# Mutating a nanobody against a YdhG-like protein

The target is a YdhG-like domain-containing protein from Aurantimicrobium: MNDVVKYNEGSDPTNRPVIDFLFEEFQQALPTATFKVWHGAPVFFLEDIPVVGYQDHKHGVKVLFWSGKDFSEPGLLGIGKHRAAGITYTEVDAINVEDLRRYLRLSSEIIWDYRQLRSQN

The starting nanobody, numbered sequentially along its chain: QVQLVESGGGLVRTGGSLRLSCAASGSIFEFLIFKWYRQAPGLQREWIATIGSGGKTEYASSVEGRFTGSRENEETVYLYLNNLEPEDTAVYYCEVLTEDGIDSYWGQGTQVTVSS

A model of the two together, with the target as the first chain:
């Protein structure tokens, strides 16, 4: 069984509907991506580069886009000092699906290969 | 800037228990990811536990069922080591990662020694 499927099955029951919806939306939007649990949360990869992930959090499901600062999307909040930005969803009915699908398309078009930082050692 | 301090190591008999702690100080980020590793003499560093920003835990199979990680707050995590065996003797390290998993910070380590 895929480790992401196990992660989803073990998620908080309140968050489970959001997680299931996001997992389906991510797979539909990123059909060539691979996915695994990476640093404790599900992450989707294009060409071994992380592009989007979600995390079961006590008060909602946090979605992270590794290039999200570069999307010019006011609905995403920057996280950290690199290019990541995210959004937290608490209920499936509150998800703006049009925005989510736009974020997912942008994440496939604007890719930041963080591994360039390590090659500069 | 993040500073990490591990503590709680020591000498314990086989079958004993210890609680390790890892505290991040300095400018504090929400949603830090904490990981525990250990390194026995002559061996490579081994990942043993991940504690996510929401407190969700994962363990290496070598310690699952005996070690339990928990998050006290955004800055502090614990690792409870139970039913210790001499093979658990190692320096235990904490790593904290930014939520994107790209930048990491390490402590100096805390020694755990399990005697027969």
């Amino acid at each position: 069984m895929n480790d992401v499927v196990k992660y989803n099955e073990g998620s908080d029951p309140t968050n489970r509907p959001v997680i299931d919806f996001l997992f389906e939306e991510f797979q539909q939007a990123l059909p060539t991506a691979t996915f695994k649990v990476w640093h404790g949360a599900p992450v989707f990869f294009l060409e071994d580069i992380p592009v989007v992930g979600y995390q079961d959090h006590k008060h909602g499901v946090k979605v992270l886009f590794w290039s999200g600062k570069d999307f010019s999307e006011p609905g995403l909040l920057g996280i950290g000092k690199h290019r990541a930005a995210g959004i937290t969803y608490t209920e499936v009915d509150a998800i703006n699906v049009e925005d989510l699908r736009r974020y997912l398309r942008l994440s496939s078009e604007i890719i930041w290969d963080y591994r360039q930082l390590r090659s500069q050692n | 800037q993040v500073q990490l301090v591990e503590s709680g190591g020591g000498l314990v008999r086989t079958g004993g228990s210890l609680r390790l702690s890892c505290a991040a100080s300095g400018s504090i980020f929400e949603f830090l990811i904490f990981k525990w590793y250990r390194q026995a003499p002559g061996l490579q560093r081994e990942w043993i536990a991940t504690i996510g920003s929401g407190g969700k835990t994962e363990y290496a199979s070598s310690v699952e069922g005996r070690f339990t990680g928990s998050r006290e707050n955004e800055e502090t995590v614990y690792l409870y080591l139970n039913n210790l065996e001499p093979e658990d003797t190692a320096v235990y390290y904490c790593e904290v990662l930014t939520e994107d998993g790209i930048d990491s910070y390490w402590g100096q380590g805390t020694q755990v020694t399990v005697s027969s």

None of these binders has been made or assayed, so every structure and outcome is a computed prediction.

## S53G and G101F

The binder's S53 in CDR2 hydrogen-bonds to target Q55, and G101 in CDR3 grazes target W38 and H39. What do glycine and phenylalanine, respectively, do here?

The candidate is predicted to bind more tightly and becomes the running best. G53 holds Q55 through its backbone, while F101 lies against target W38, H39, A41 and W66. Aromatic contact may help, but neither mutation is tried alone.

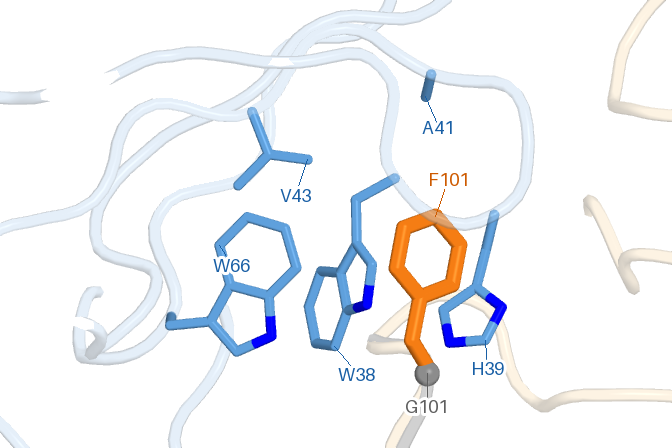
G101F beside target W38, H39, A41 and W66, with the old side chain gray, the new one orange and target residues blue. Throughout, dashed lines are the polar contacts of just the one model drawn; a bond that most other predictions lack is treated as absent in the text.

## I102D

In CDR3, I102 rests against target H82, W112 and Y114, and its backbone bonds to R118. Can aspartate replace it?

The predicted loss is large. The complex can no longer be placed reliably, probably because burying a charge among these rings is costly.

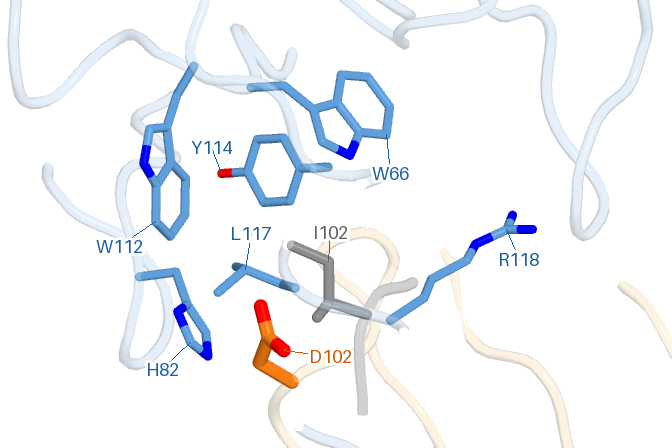
I102D with target H82, W112, Y114 and R118.

## K35Q, I102T and D103T

Besides I102 in its aromatic patch, the binder has K35 (CDR1) hydrogen-bonded to target H39 and D103 (CDR3) to target H82. How do small or neutral polar substitutes fare?

They are inferior by the score. Q35 and T103 lose those bonds, and T102 contacts target H82, Y114 and L117 but not W112. Any of these changes could contribute.

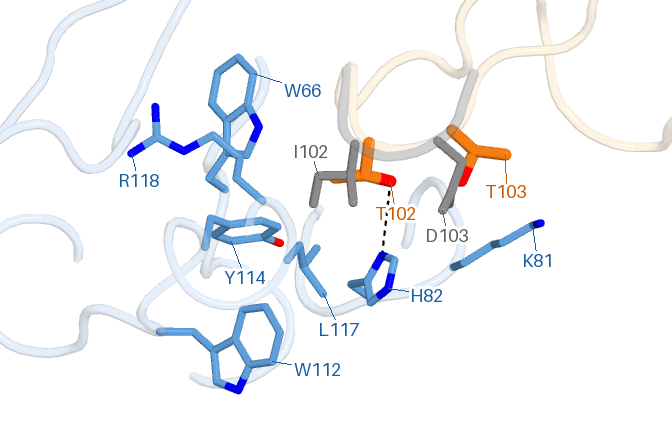
I102T and D103T near target K81, H82, Y114 and L117.

## F101L and D103S

F101 covers target W38, H39, A41 and W66, and D103 bonds to target H82. What follows from shrinking both?

Predicted binding is much weaker. L101 gives up A41, and S103 leans on target K81 without the H82 bond. An acid plausibly suits this lysine and histidine better, though the two effects are not separated.

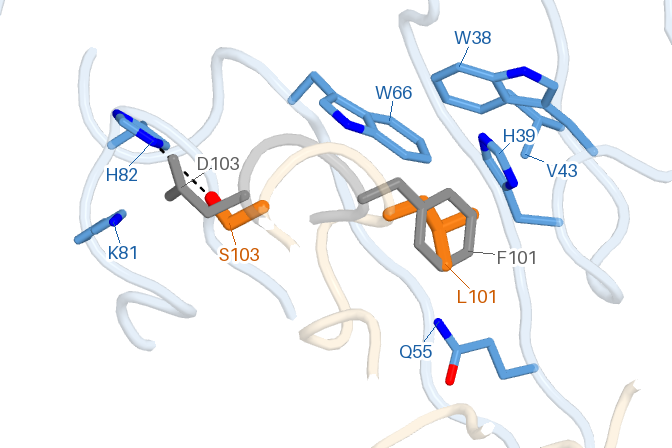
F101L and D103S amid target W38, H39, W66, K81 and H82.

## G54R, L97Y and D100G

CDR2's G54 skims target D56, H57 and K58. In CDR3, L97 touches target H39, and the D100 backbone bonds to target W66. What happens when all three change?

The combination is predicted to be damaging. R54 forms a salt bridge with target D12, and Y97 and G100 keep the old contacts. However, binder F29 and F31 leave target G80 and H57, with F31 finding new partners, so a CDR1 shift may offset the bridge.

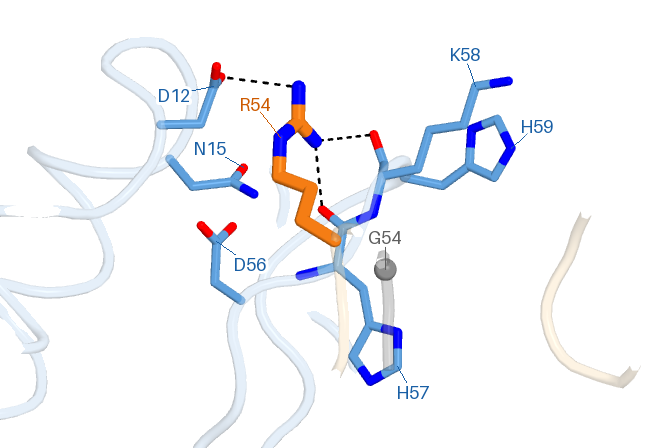
G54R with target D12, D56, H57 and K58.

## D100Y and Y105D

D100 bonds to target W66 by its backbone, while Y105 only brushes target K81. Can these CDR3 positions trade side chains?

The swap is far inferior by the score. No dependable binding geometry emerges, so contacts cannot explain the result.

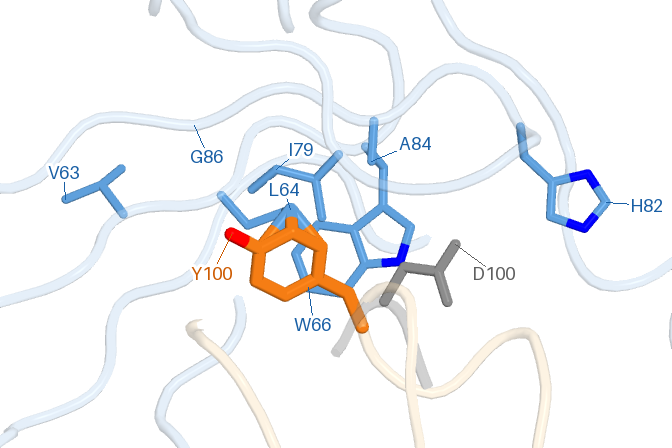
D100Y near target L64, W66, I79 and H82.

## G54L

G54 makes only glancing contact with target D56, H57 and K58. Does leucine make a difference?

It is predicted to be tolerated, without gain, and is not kept. L54 settles against those residues and target D12, while binder G53 loses its bond to target Q55. This charged surface probably offers little to a nonpolar group.

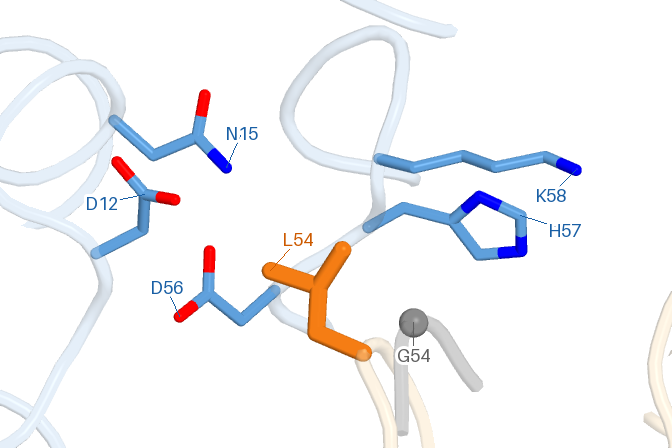
G54L beside target D12, D56, H57 and K58.

## F29I, G53N and G54F

F29 in CDR1 touches target G80, G53 bonds to target Q55, and G54 sits lightly by target D56 to K58. What does replacing them achieve?

Predicted binding is about level, and the running best stands. I29 has no lasting partner and N53 loses the bond, while F54 covers target D12, D56, H57 and K58. These changes may cancel, or each may matter little.

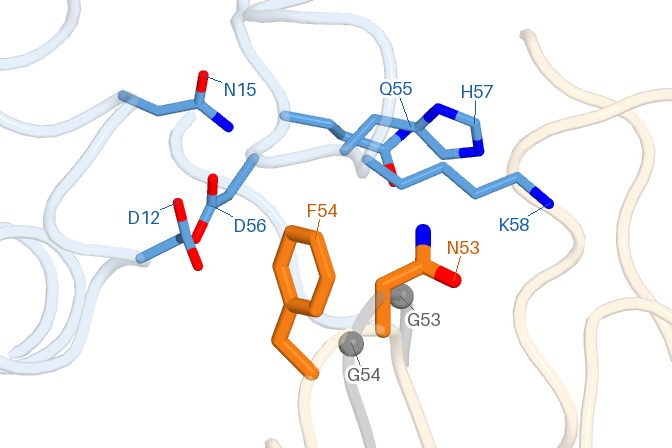
G54F and G53N near target D12, Q55, D56, H57 and K58, with the old binder overlaid on the new pose.

## L97G and D100N

L97 lies against target H39, and D100 makes its backbone bond to target W66. How does the binder take glycine and asparagine?

The pair is predicted to be severely damaging. The modelled placement becomes uncertain; removing leucine may loosen CDR3, but the cause is unresolved.

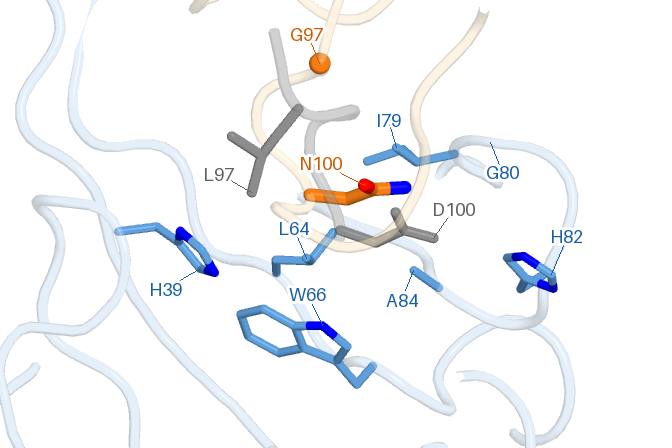
D100N and L97G with target H39, W66, I79 and H82.

## K56R

CDR2's K56 touches target Y7 and bonds to the backbone of target G10. Does the kind of positive side chain matter?

Arginine is predicted to be advantageous and joins the running best. R56 bonds to the Y7 backbone, contacts target Y7 and S11, and forms a salt bridge with target D56. Its broad guanidinium group likely serves backbone and acid at once.

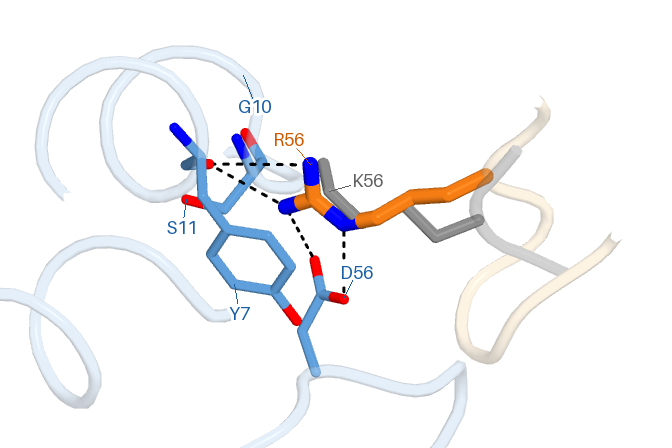
K56R among target Y7, G10, S11 and D56.

## G53A, D100E and F101W

G53 and D100 make backbone bonds to target Q55 and W66, and F101 sits by target W38, H39, A41 and W66. What if each grows?

The candidate is predicted to bind more weakly. E100 gains bonds to the target backbone from K81 to A84, and W101 exchanges A41 for Q55. But A53 loses its bond, and binder E99 loses its salt bridge with target K62, perhaps outweighing the additions.

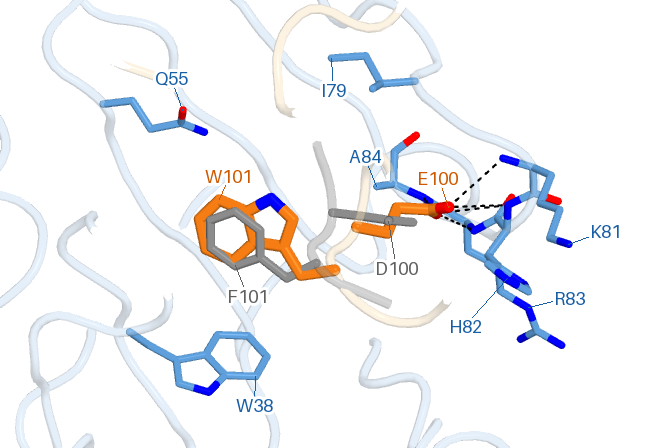
D100E and F101W with target W38, Q55, K81, H82, R83 and A84.

## G52S and E58F

In CDR2, G52 hardly reaches target Q55, and E58 has no consistent partner. What do serine and phenylalanine bring?

They bring a predicted gain, and both are carried forward. S52 meets target G40, while F58 lies against target Y7, V37 and G40. A ring likely suits this fairly nonpolar patch better than an acid, although serine may contribute too.

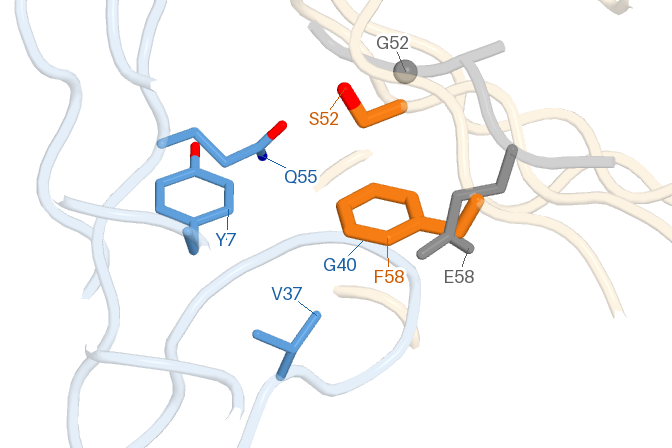
E58F and G52S beside target Y7, V37, G40 and Q55.

## G54S and F58N

G54 skirts target Q55 to H57, and F58 covers target Y7, V37 and G40. How do small polar residues compare?

A large predicted loss follows. S54 changes little, but N58 disengages and binder S52 leaves G40. Since position 54 tolerates even leucine, the missing ring is the likelier cause.

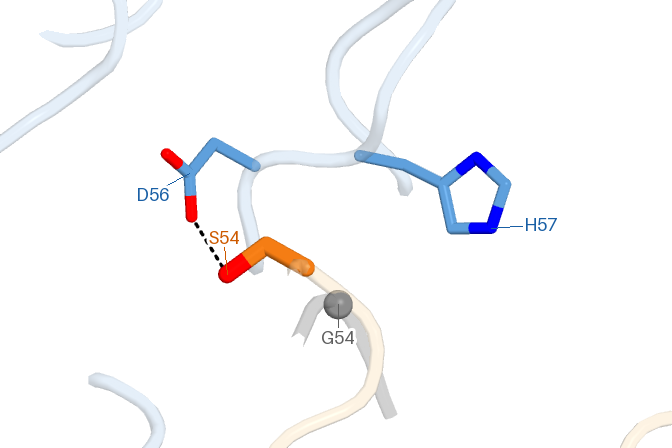
G54S next to target D56 and H57.

## I28D, F58Y and F101G

I28 in CDR1 has no stable target contact, F58 occupies the target's V37 patch, and F101 adjoins target W38, H39, A41 and W66. What comes of changing them together?

The candidate is superior by the score and becomes the running best. Y58 keeps V37 and G40 and adds a bond to the G40 backbone, while binder S52 now bonds to target Q55. D28 stays unengaged, and G101 makes scant contact. The new bonds may explain the gain; the ring at 101 appears dispensable here.

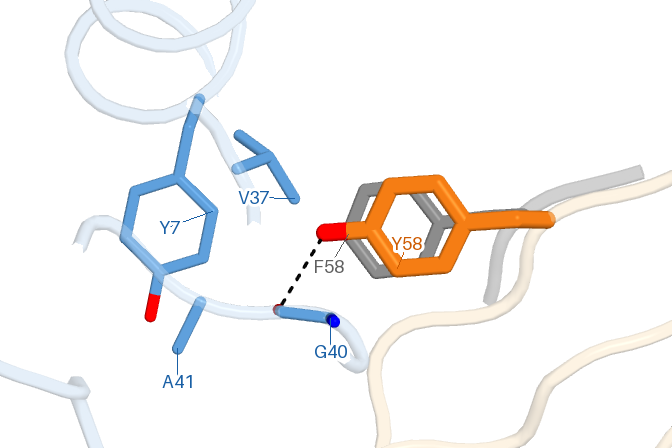
F58Y with target Y7, V37, G40 and A41.

## R56Y and L97I

R56 bonds to target Y7 and S11 and pairs with target D56, while L97 touches target H39. Can tyrosine and isoleucine stand in?

Binding is predicted to be far weaker. I97 retains H39, and Y56 hydrogen-bonds to target G10 and D56, but the salt bridge disappears, as does binder S52's bond to target Q55. Losing the positive charge is a plausible cause, though it is not isolated.

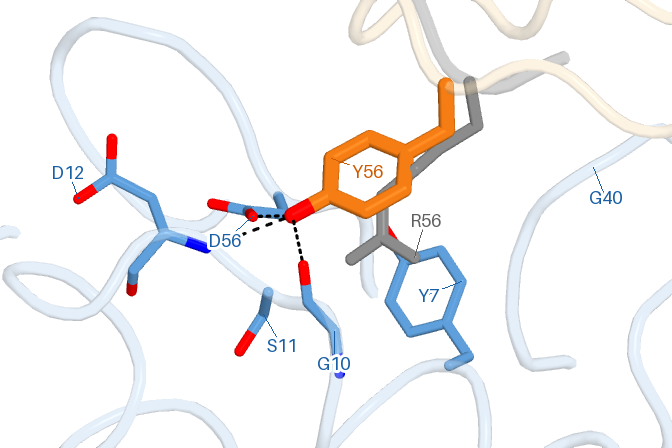
R56Y among target Y7, G10, S11 and D56.

## L32F and I33A

Within CDR1, L32 has no regular target partner, and I33 touches target H39. What does enlarging one and trimming the other do?

The pair is predicted to be neutral and is left behind. F32 reaches target H39, A41 and W66, and A33 still meets H39. The added ring may simply offset the lost bulk.

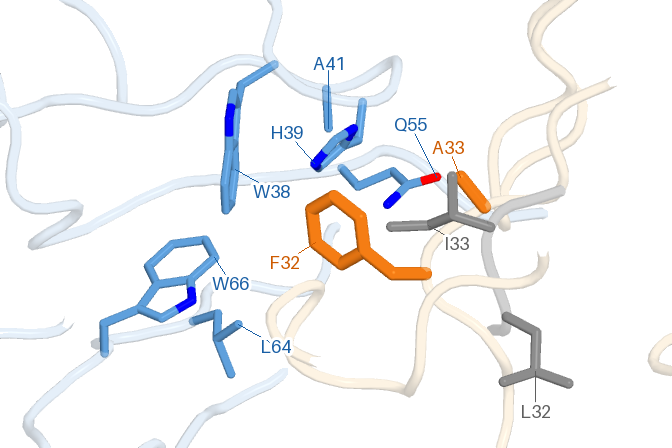
L32F and I33A near target H39, A41 and W66.

## Y58K and E99D

Y58 holds target V37 and G40, while CDR3's E99 contacts target L64 and I79 and forms a salt bridge with target K62. How do lysine and a shorter acid fare?

They are much inferior by the score. Binder K58 finds no lasting contact, and D99 keeps only I79. Aspartate probably cannot reach K62, and lysine lacks the ring's flat surface.

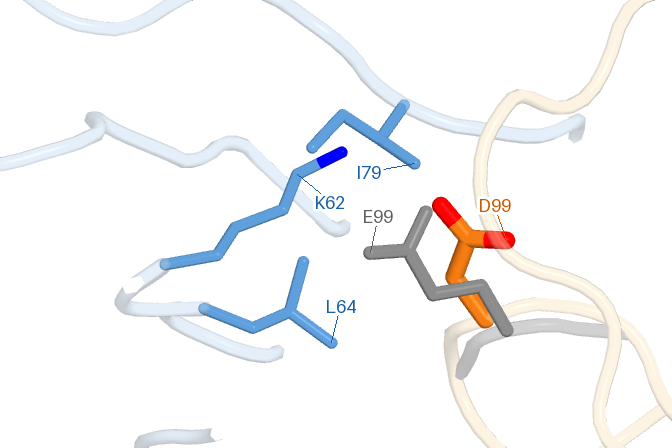
E99D with target K62, L64 and I79.

## S52N

S52 touches target G40 and bonds to target Q55. Does asparagine change anything?

It is predicted to be tolerated, and serine stays. N52 keeps both contacts and adds a bond to the G40 backbone, but binder G54 loses its backbone bond to Q55, possibly an even trade.

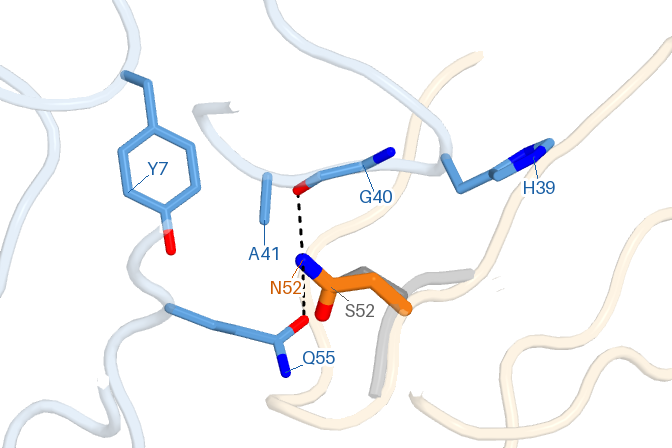
S52N beside target G40 and Q55.

## What does this target want from a binder?

The best design carries I28D, G52S, S53G, K56R and E58Y, and is predicted to bind far more tightly than the start: QVQLVESGGGLVRTGGSLRLSCAASGSDFEFLIFKWYRQAPGLQREWIATISGGGRTYYASSVEGRFTGSRENEETVYLYLNNLEPEDTAVYYCEVLTEDGIDSYWGQGTQVTVSS

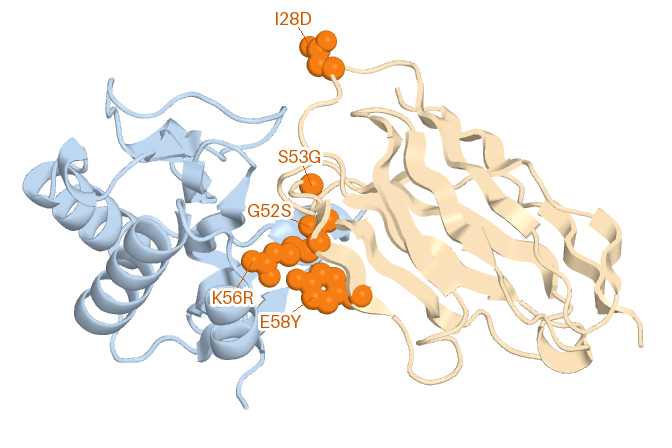
The whole final complex, with the target pale blue, the binder pale orange and side chains that differ from the start as orange spheres.

In CDR2, the predictions favor arginine at 56 for target Y7, S11 and D56, an aromatic ring at 58 over target V37 and G40, and a small polar residue at 52 for target Q55. In CDR3, they favor nonpolar I102 near target H82 and Y114, glutamate at 99 for target K62, and aspartate at 103 for target K81 and H82. They also support keeping D100 by target W66, and K35 and L97 by target H39.

The evidence is clearest for R56 and against an acid at 102; most other preferences come from combined mutations. The predictions discourage losing the ring at 58 or the charges at 56, 99 and 103, and show no need for bulk at 54 or 101.